Scientist: The target is an RNA methyltransferase from Bacteroidota: MAYNENTVQRIRGFLQHTGMDFYEKEMFRGICFMVDDKMCCAAHIDKASGANYLLCRIGDEAYAGALEKDYVIPMEFTGKSMKGYVYVIEDGFRSAKDLAYWLQLCVDFNPFAKRSKRK

The starting nanobody, numbered sequentially along its chain, is: QVQLVESGGGSVQAGGSLRLSCAASGSLSNFDATAWFRQAPGKGREGVAVIPFEGYYFDAVKGRFTISQDNAKNTLYLQMNSLKPEDTAMYYCAAARSVDSPSILGLPSVWDYWGQGTQVTVSS

Here is the predicted structure of the unmutated complex.
């Protein structure tokens, strides 16, 4: 497995505080947090750089603004950017305030997210 | 060890529809990713659509194709609408058990299992 356990615990604590039902699922060697059977966010360590990434599903409306920040990288699928998904490198979520910012964006988008194509 | 078998290919006129199926001999729910690829004569294999999440579609097929997976039936589907002659190709099902990142899903080497393919031919 390739994820930072402290980051996983910080995400878990945040989601528990919201009172939302969620479950955790291993994917891409990391931990994916599922809310309403939709990916909300994930934690993993990038194999190439060793960096601790937070994957955030924030949707199209927040996407362009998020990419203006230095700590934000577009998530790529097959080498092409996947709109509405960003990685935040650790400098962007190190403090509790910064992590809460990103996780709240994920939680706010989740009701509008499309469900997984796996049933 | 999983075997993948595609079906549902055939000949259709432009504007038509086909639904491809990929039957797996084992559980697909344990894989990080499943996908449809295609290969036209004289070209390399190219991605068509990839799961997980809500599905990722390569530009050539966006809005026309829909990928889905039924874990109870261990079957991956590709609904192909508004078919064009340029969609003519051998279509392959693929599965990847453990992948380090979604960014590398375009690399054939990360896909552990491949079907033998089903031919789709779209005439003018």
């Amino acid at each position: 497995m390739a994820y930072n356990e402290n980051t996983v615990q910080r995400i878990r604590g945040f989601l528990q505080h919201t009172g939302m039902d969620f479950y955790e699922k291993e994917m891409f060697r990391g931990i994916c947090f599922m809310v309403d059977d939709k990916m909300c966010c994930a934690a993993h360590i990038d194999k190439a750089s060793g960096a601790n990434y937070l994957l955030c599903r924030i949707g199209d409306e927040a996407y362009a603004g998020a990419l203006e920040k230095d700590y934000v990288i577009p998530m790529e699928f097959t080498g092409k950017s996947m709109k509405g998904y960003v990685y935040v490198i650790e400098d962007g979520f190190r403090s509790a305030k910064d992590l809460a910012y990103w996780l709240q964006l994920c939680v706010d988008f989740n009701p509008f997210a499309k469900r997984s194509k796996r049933k | 060890q999983v075997q993948l078998v595609e079906s549902g290919g055939g000949s259709v006129q432009a504007g038509g529809s086909l639904r491809l199926s990929c039957a797996a001999s084992g559980s697909l729910s344990n894989f990080d990713a499943t996908a449809w690829f295609r290969q036209a004569p004289g070209k390399g294999r190219e991605g068509v659509a990839v799961i997980p999440f809500e599905g990722y579609y390569f530009d050539a097929v966006k809005g026309r194709f829909t990928i889905s997976q039924d874990n109870a039936k261990n079957t991956l589907y590709l609904q192909m609408n508004s078919l064009k002659p340029e969609d003519t190709a051998m279509y392959y099902c693929a599965a990847a058990r453990s992948v380090d990142s979604p960014s590398i899903l375009g690399l054939p080497s990360v896909w552990d299992y491949w079907g033998q393919g089903t031919q789709v031919t779209v005439s003018s």

Colleague: Nothing is measured in a lab; every structure and effect is a computed prediction.

Scientist: What does S29->D/S103->A do to the nanobody?

Colleague: Predicted binding is improved, and both mutations are kept. In CDR1, S29 only grazes target R118, whereas D29 forms a salt bridge with target K25. In CDR3, A103 retains serine's backbone hydrogen bonds to target E76 and G79, which need no hydroxyl. Either mutation could account for the gain.

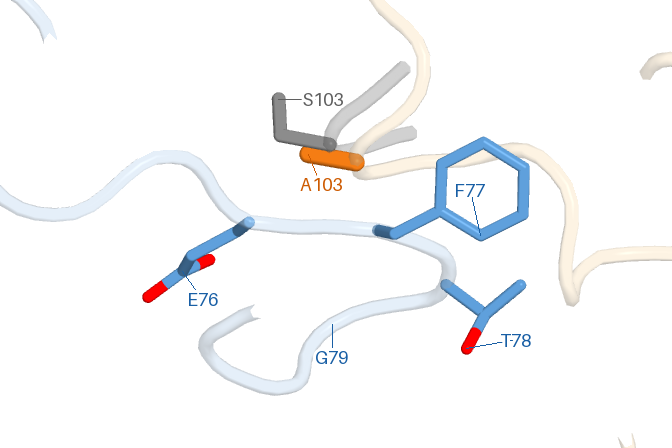
S103->A beside target E76 and G79, with the old side chain gray, the new one orange and target residues blue. In every panel, a dashed line is a polar contact in that particular model; the text goes by what most predictions agree on, which may be fewer bonds.

Scientist: And P52->A, in CDR2?

Colleague: The modelled interaction gets stronger, making this the best design so far. Proline rests against target M27, F28 and F77; alanine keeps only F28. Neighboring binder F53 gains target C32 and L55 while giving up F77 and a backbone bond to K117. The smaller residue may let that ring settle into a hydrophobic patch.

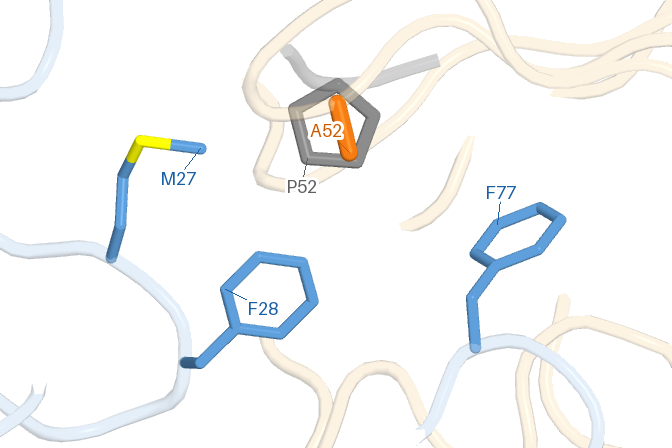
P52->A with target M27, F28 and F77.

Scientist: What about adding E54->M/L105->E?

Colleague: Predicted binding is greatly reduced, and the nanobody cannot be reliably placed. Methionine cannot replace the salt bridge from CDR2's E54 to target R57, and glutamate puts a charge where CDR3's L105 meets target F28 and F77. Either could be costly.

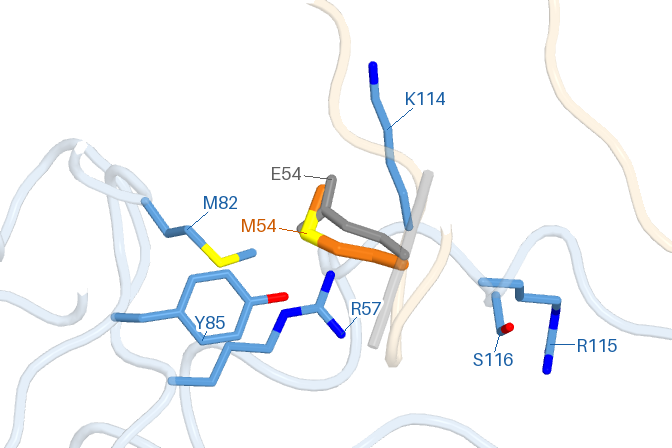
E54->M with target R57, M82 and Y85.

Scientist: How does E54->K/V99->F fare?

Colleague: It is predicted to destabilize the complex severely, leaving no trustworthy arrangement. Lysine may be repelled by target R57, while phenylalanine may crowd target F28, which CDR3's V99 already touches.

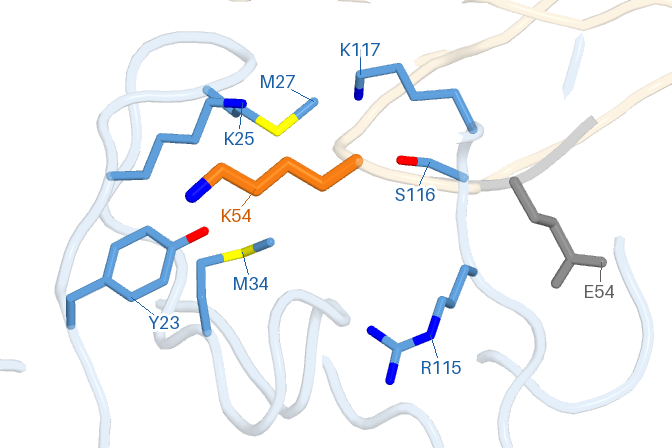
E54->K overlaid on the earlier pose, near target K25, M27 and K117.

Scientist: And S98->D alone, in CDR3?

Colleague: Predicted binding is essentially unchanged, so serine stays. Both side chains only brush target R29, and the added negative charge makes no salt bridge.

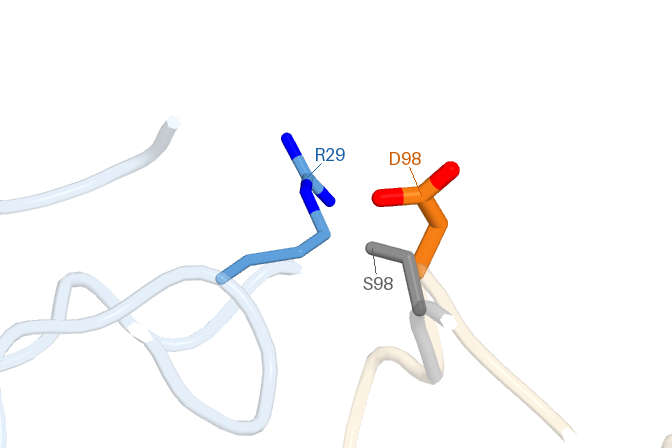
S98->D beside target R29.

Scientist: What happens with D29->Y/I51->V?

Colleague: The modelled interaction holds about level, and neither is adopted. Tyrosine lies against target K25 in place of the salt bridge, suggesting that bridge is replaceable. In CDR2, valine touches target K117 where isoleucine touches S116.

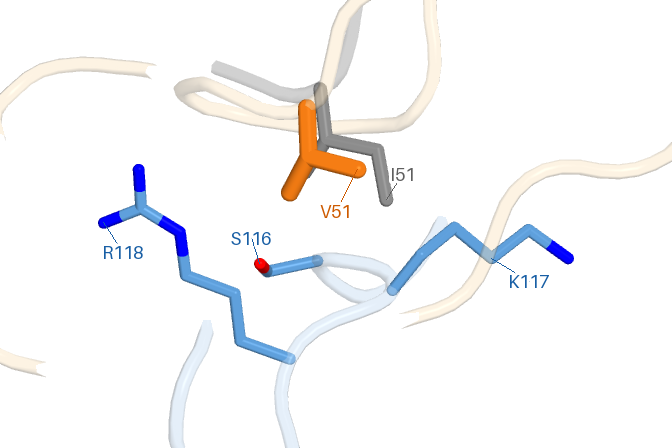
I51->V with target S116, K117 and R118.

Scientist: What does R97->K do in CDR3?

Colleague: It is expected to make little difference, and is set aside. Neither side chain contacts the target steadily, and the charge is preserved, though binder D100 stops nestling against target R29.

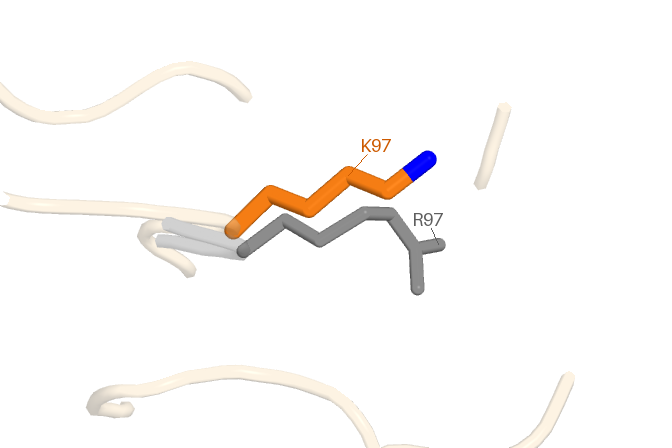
R97->K, with no target residue close enough to draw.

Scientist: And the mutant Y56->W/R97->K/S98->D?

Colleague: It is predicted to stabilize the complex, and all three mutations carry forward. In CDR2, Y56 touches target F77 and M82; the larger tryptophan also reaches M75 and Y85. Binder K97 and D98 merely skim target E26 and R29, respectively. Since each is neutral alone, tryptophan's broader hydrophobic contact is the likeliest cause, though a combined effect is possible.

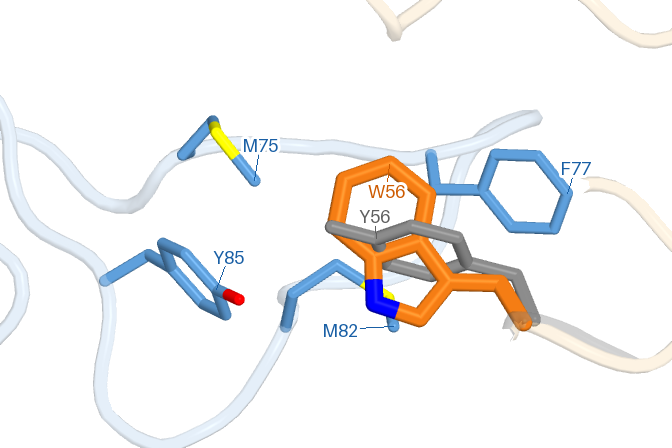
Y56->W with target M75, F77, M82 and Y85.

Scientist: From there, what about D29->R/S101->D?

Colleague: The modelled interaction gets much weaker, with no dependable placement. Binder D29 now pairs with target K25 and K117, which would probably repel arginine. In CDR3, S101 lightly touches target F28, whose ring is a poor partner for aspartate. The two effects cannot be separated.

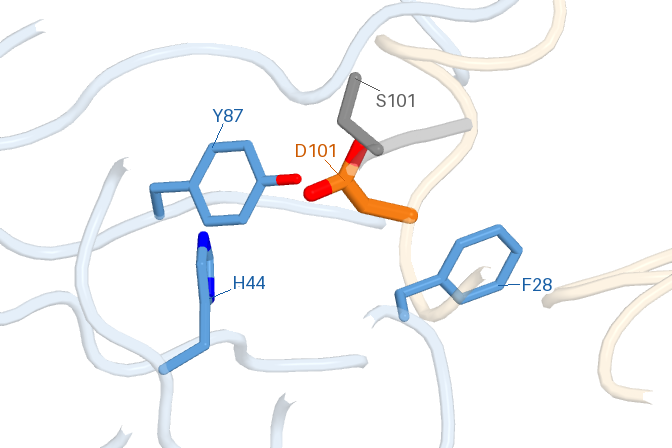
S101->D overlaid on the earlier pose, near target F28, H44 and Y87.

Scientist: How about I51->V/A52->V/P102->D?

Colleague: That is expected to hurt badly, and the nanobody shifts. Its V51 still touches target K117 and V52 adds target F77, but CDR3's D102 loses proline's contact with target F28. Binder W56 also loses target M75. Extra bulk at 52 or charge at 102 may disturb the hydrophobic fit.

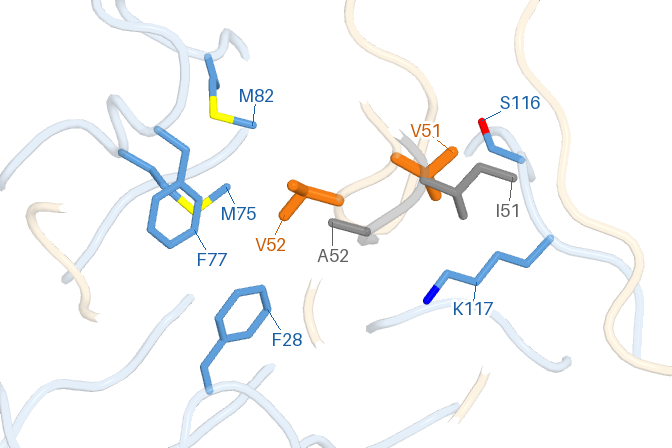
I51->V/A52->V with target F28, F77 and K117.

Scientist: What comes of D29->Y/V50->L/E54->A?

Colleague: Predicted binding falls sharply, and the nanobody sits differently. Its Y29 loses the bridges to target K25 and K117. Its A54 meets target M27 and C32, replacing glutamate's bonds to R57 and Y85. In CDR2, L50 keeps target F77 and adds M82, but the new nonpolar contacts apparently cannot offset the losses.

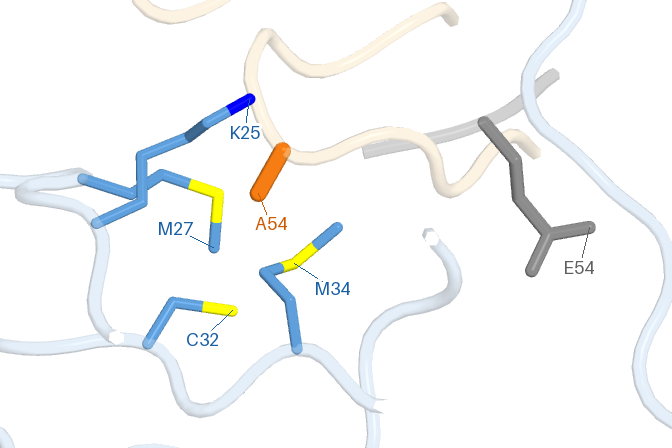
E54->A near target M27 and C32, with the old binder overlaid on the new pose.

Scientist: And V99->I/L105->S?

Colleague: The modelled interaction is far weaker. Isoleucine retains valine's contact with target F28, but serine loses leucine's contacts with target F28 and F77 and hardly reaches T78. Uncovering those rings seems the likelier cause, although neither mutation appears alone.

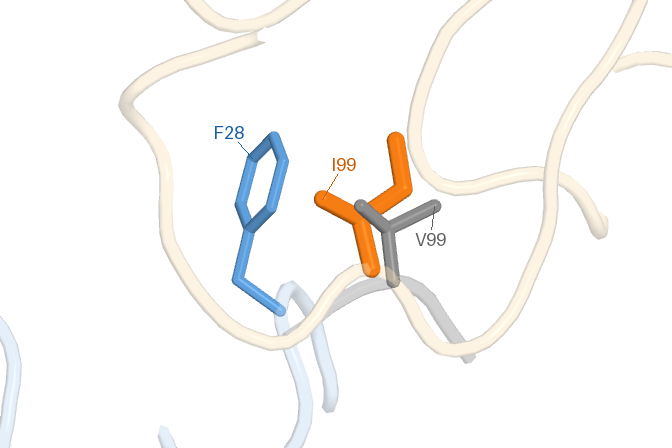
V99->I beside target F28.

Scientist: What is the effect of F53->G/D98->V?

Colleague: Predicted binding is drastically reduced, and no convincing complex emerges. Glycine removes a ring that touches target M27, F28, C32, M39, L55, M75 and Y85. That probably matters more than replacing binder D98, which only grazes target R29.

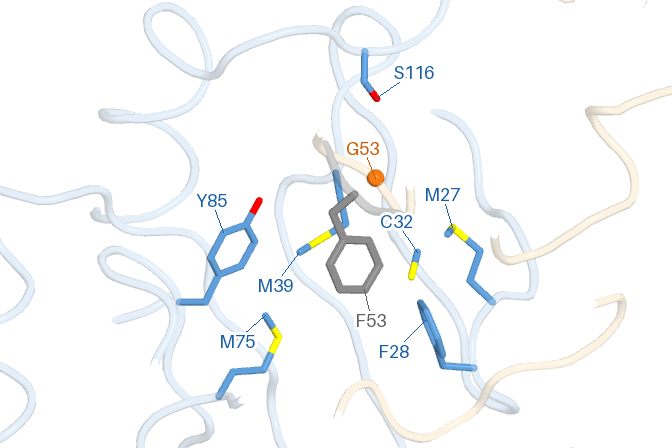
F53->G overlaid on the earlier pose, with target M27, F28, C32 and M39.

Scientist: How does V99->A/P102->R compare?

Colleague: It is expected to hurt relative to the best design so far. Alanine still touches target F28, but arginine leaves that ring for target Y53 and Y87, and binder V50 loses target F77. New backbone bonds to target R118 seem not to compensate for the thinner hydrophobic cover.

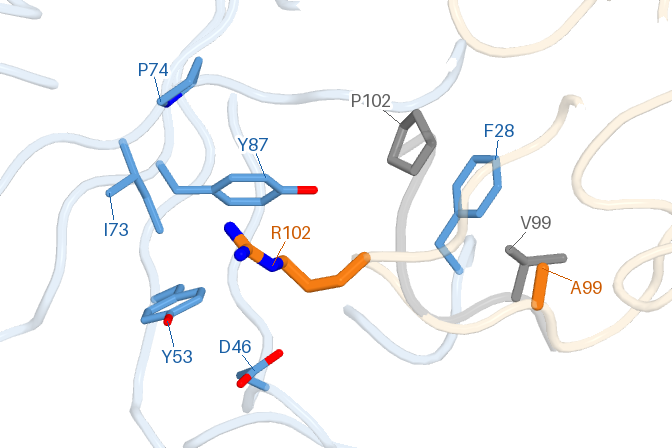
V99->A/P102->R near target F28, Y53 and Y87, with the old binder overlaid on the new pose.

Scientist: And D29->E/D32->P, both in CDR1?

Colleague: The pair is predicted to destabilize the complex greatly, leaving its geometry uncertain. Glutamate preserves the charge, but proline cannot reproduce the hydrogen bond from binder D32 to target F28's backbone and may distort the loop. That makes proline the more plausible cause.

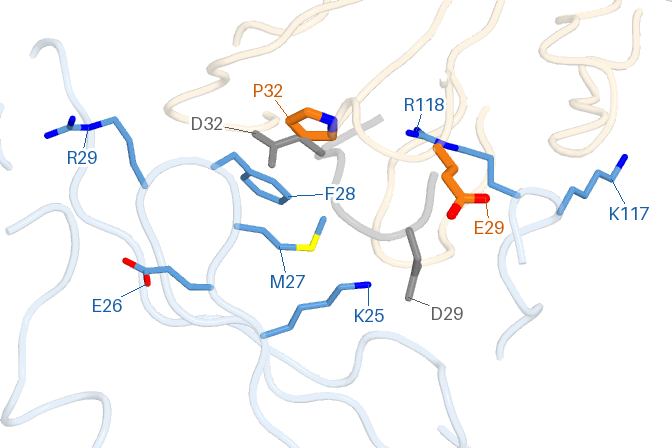
D29->E/D32->P with target K25, M27, F28 and K117.

Scientist: What about A52->R/F53->H/Y57->W, in CDR2?

Colleague: The modelled interaction weakens greatly, with no reliable position for the nanobody. Arginine brings bulk and charge beside target F28, and histidine is more polar than the ring it replaces, so either may disrupt the hydrophobic patch. Binder Y57 scarcely touches target F77, so contacts say little about tryptophan's role.

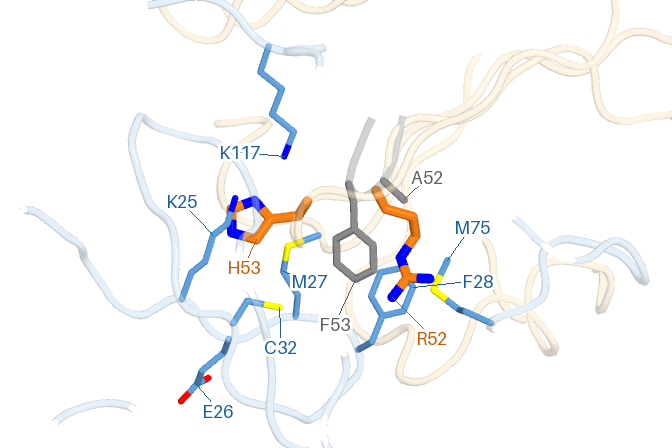
A52->R/F53->H overlaid on the earlier pose, near target M27, F28 and C32.

Scientist: Which design is best overall?

Colleague: The one carrying S29->D/P52->A/Y56->W/R97->K/S98->D/S103->A. Its predicted binding is greatly improved over the start, and its interface is modelled with confidence.

Its sequence is: QVQLVESGGGSVQAGGSLRLSCAASGSLDNFDATAWFRQAPGKGREGVAVIAFEGWYFDAVKGRFTISQDNAKNTLYLQMNSLKPEDTAMYYCAAAKDVDSPAILGLPSVWDYWGQGTQVTVSS

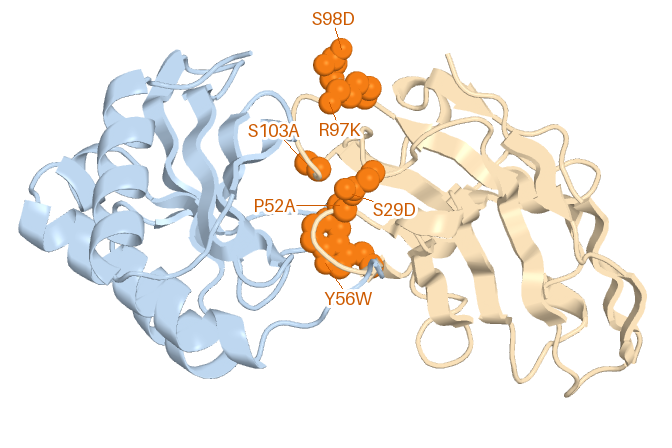
The final complex, with the target pale blue, the binder pale orange and the changed side chains as orange spheres.

Scientist: So what does this target want from a binder?

Colleague: The predictions favor hydrophobic cover over target F28, F77 and the neighboring strands. CDR2 supplies aromatic F53 and W56, with nonpolar V50 and a small alanine at 52, while CDR3 supplies nonpolar V99, P102 and L105.

Around that core, they favor acidic side chains facing the target's basic ones: binder E54 with target R57, D59 with target K80, and D100 with target R29 and K47. Binder D29 pairs with target K25 and K117, though tyrosine is tolerated there in one mutant. Binder D32 hydrogen-bonds to target F28's backbone, while A103 and framework Q69 and N71 pair backbone to backbone with target loops.

The predictions argue against losing the binder's acid at 54 or phenyl ring at 53, enlarging 52, putting polar or charged residues at 102 or 105, and introducing arginine at 29, proline at 32 or aspartate at 101. Each warning is an inference, because all come from mutants with several changes.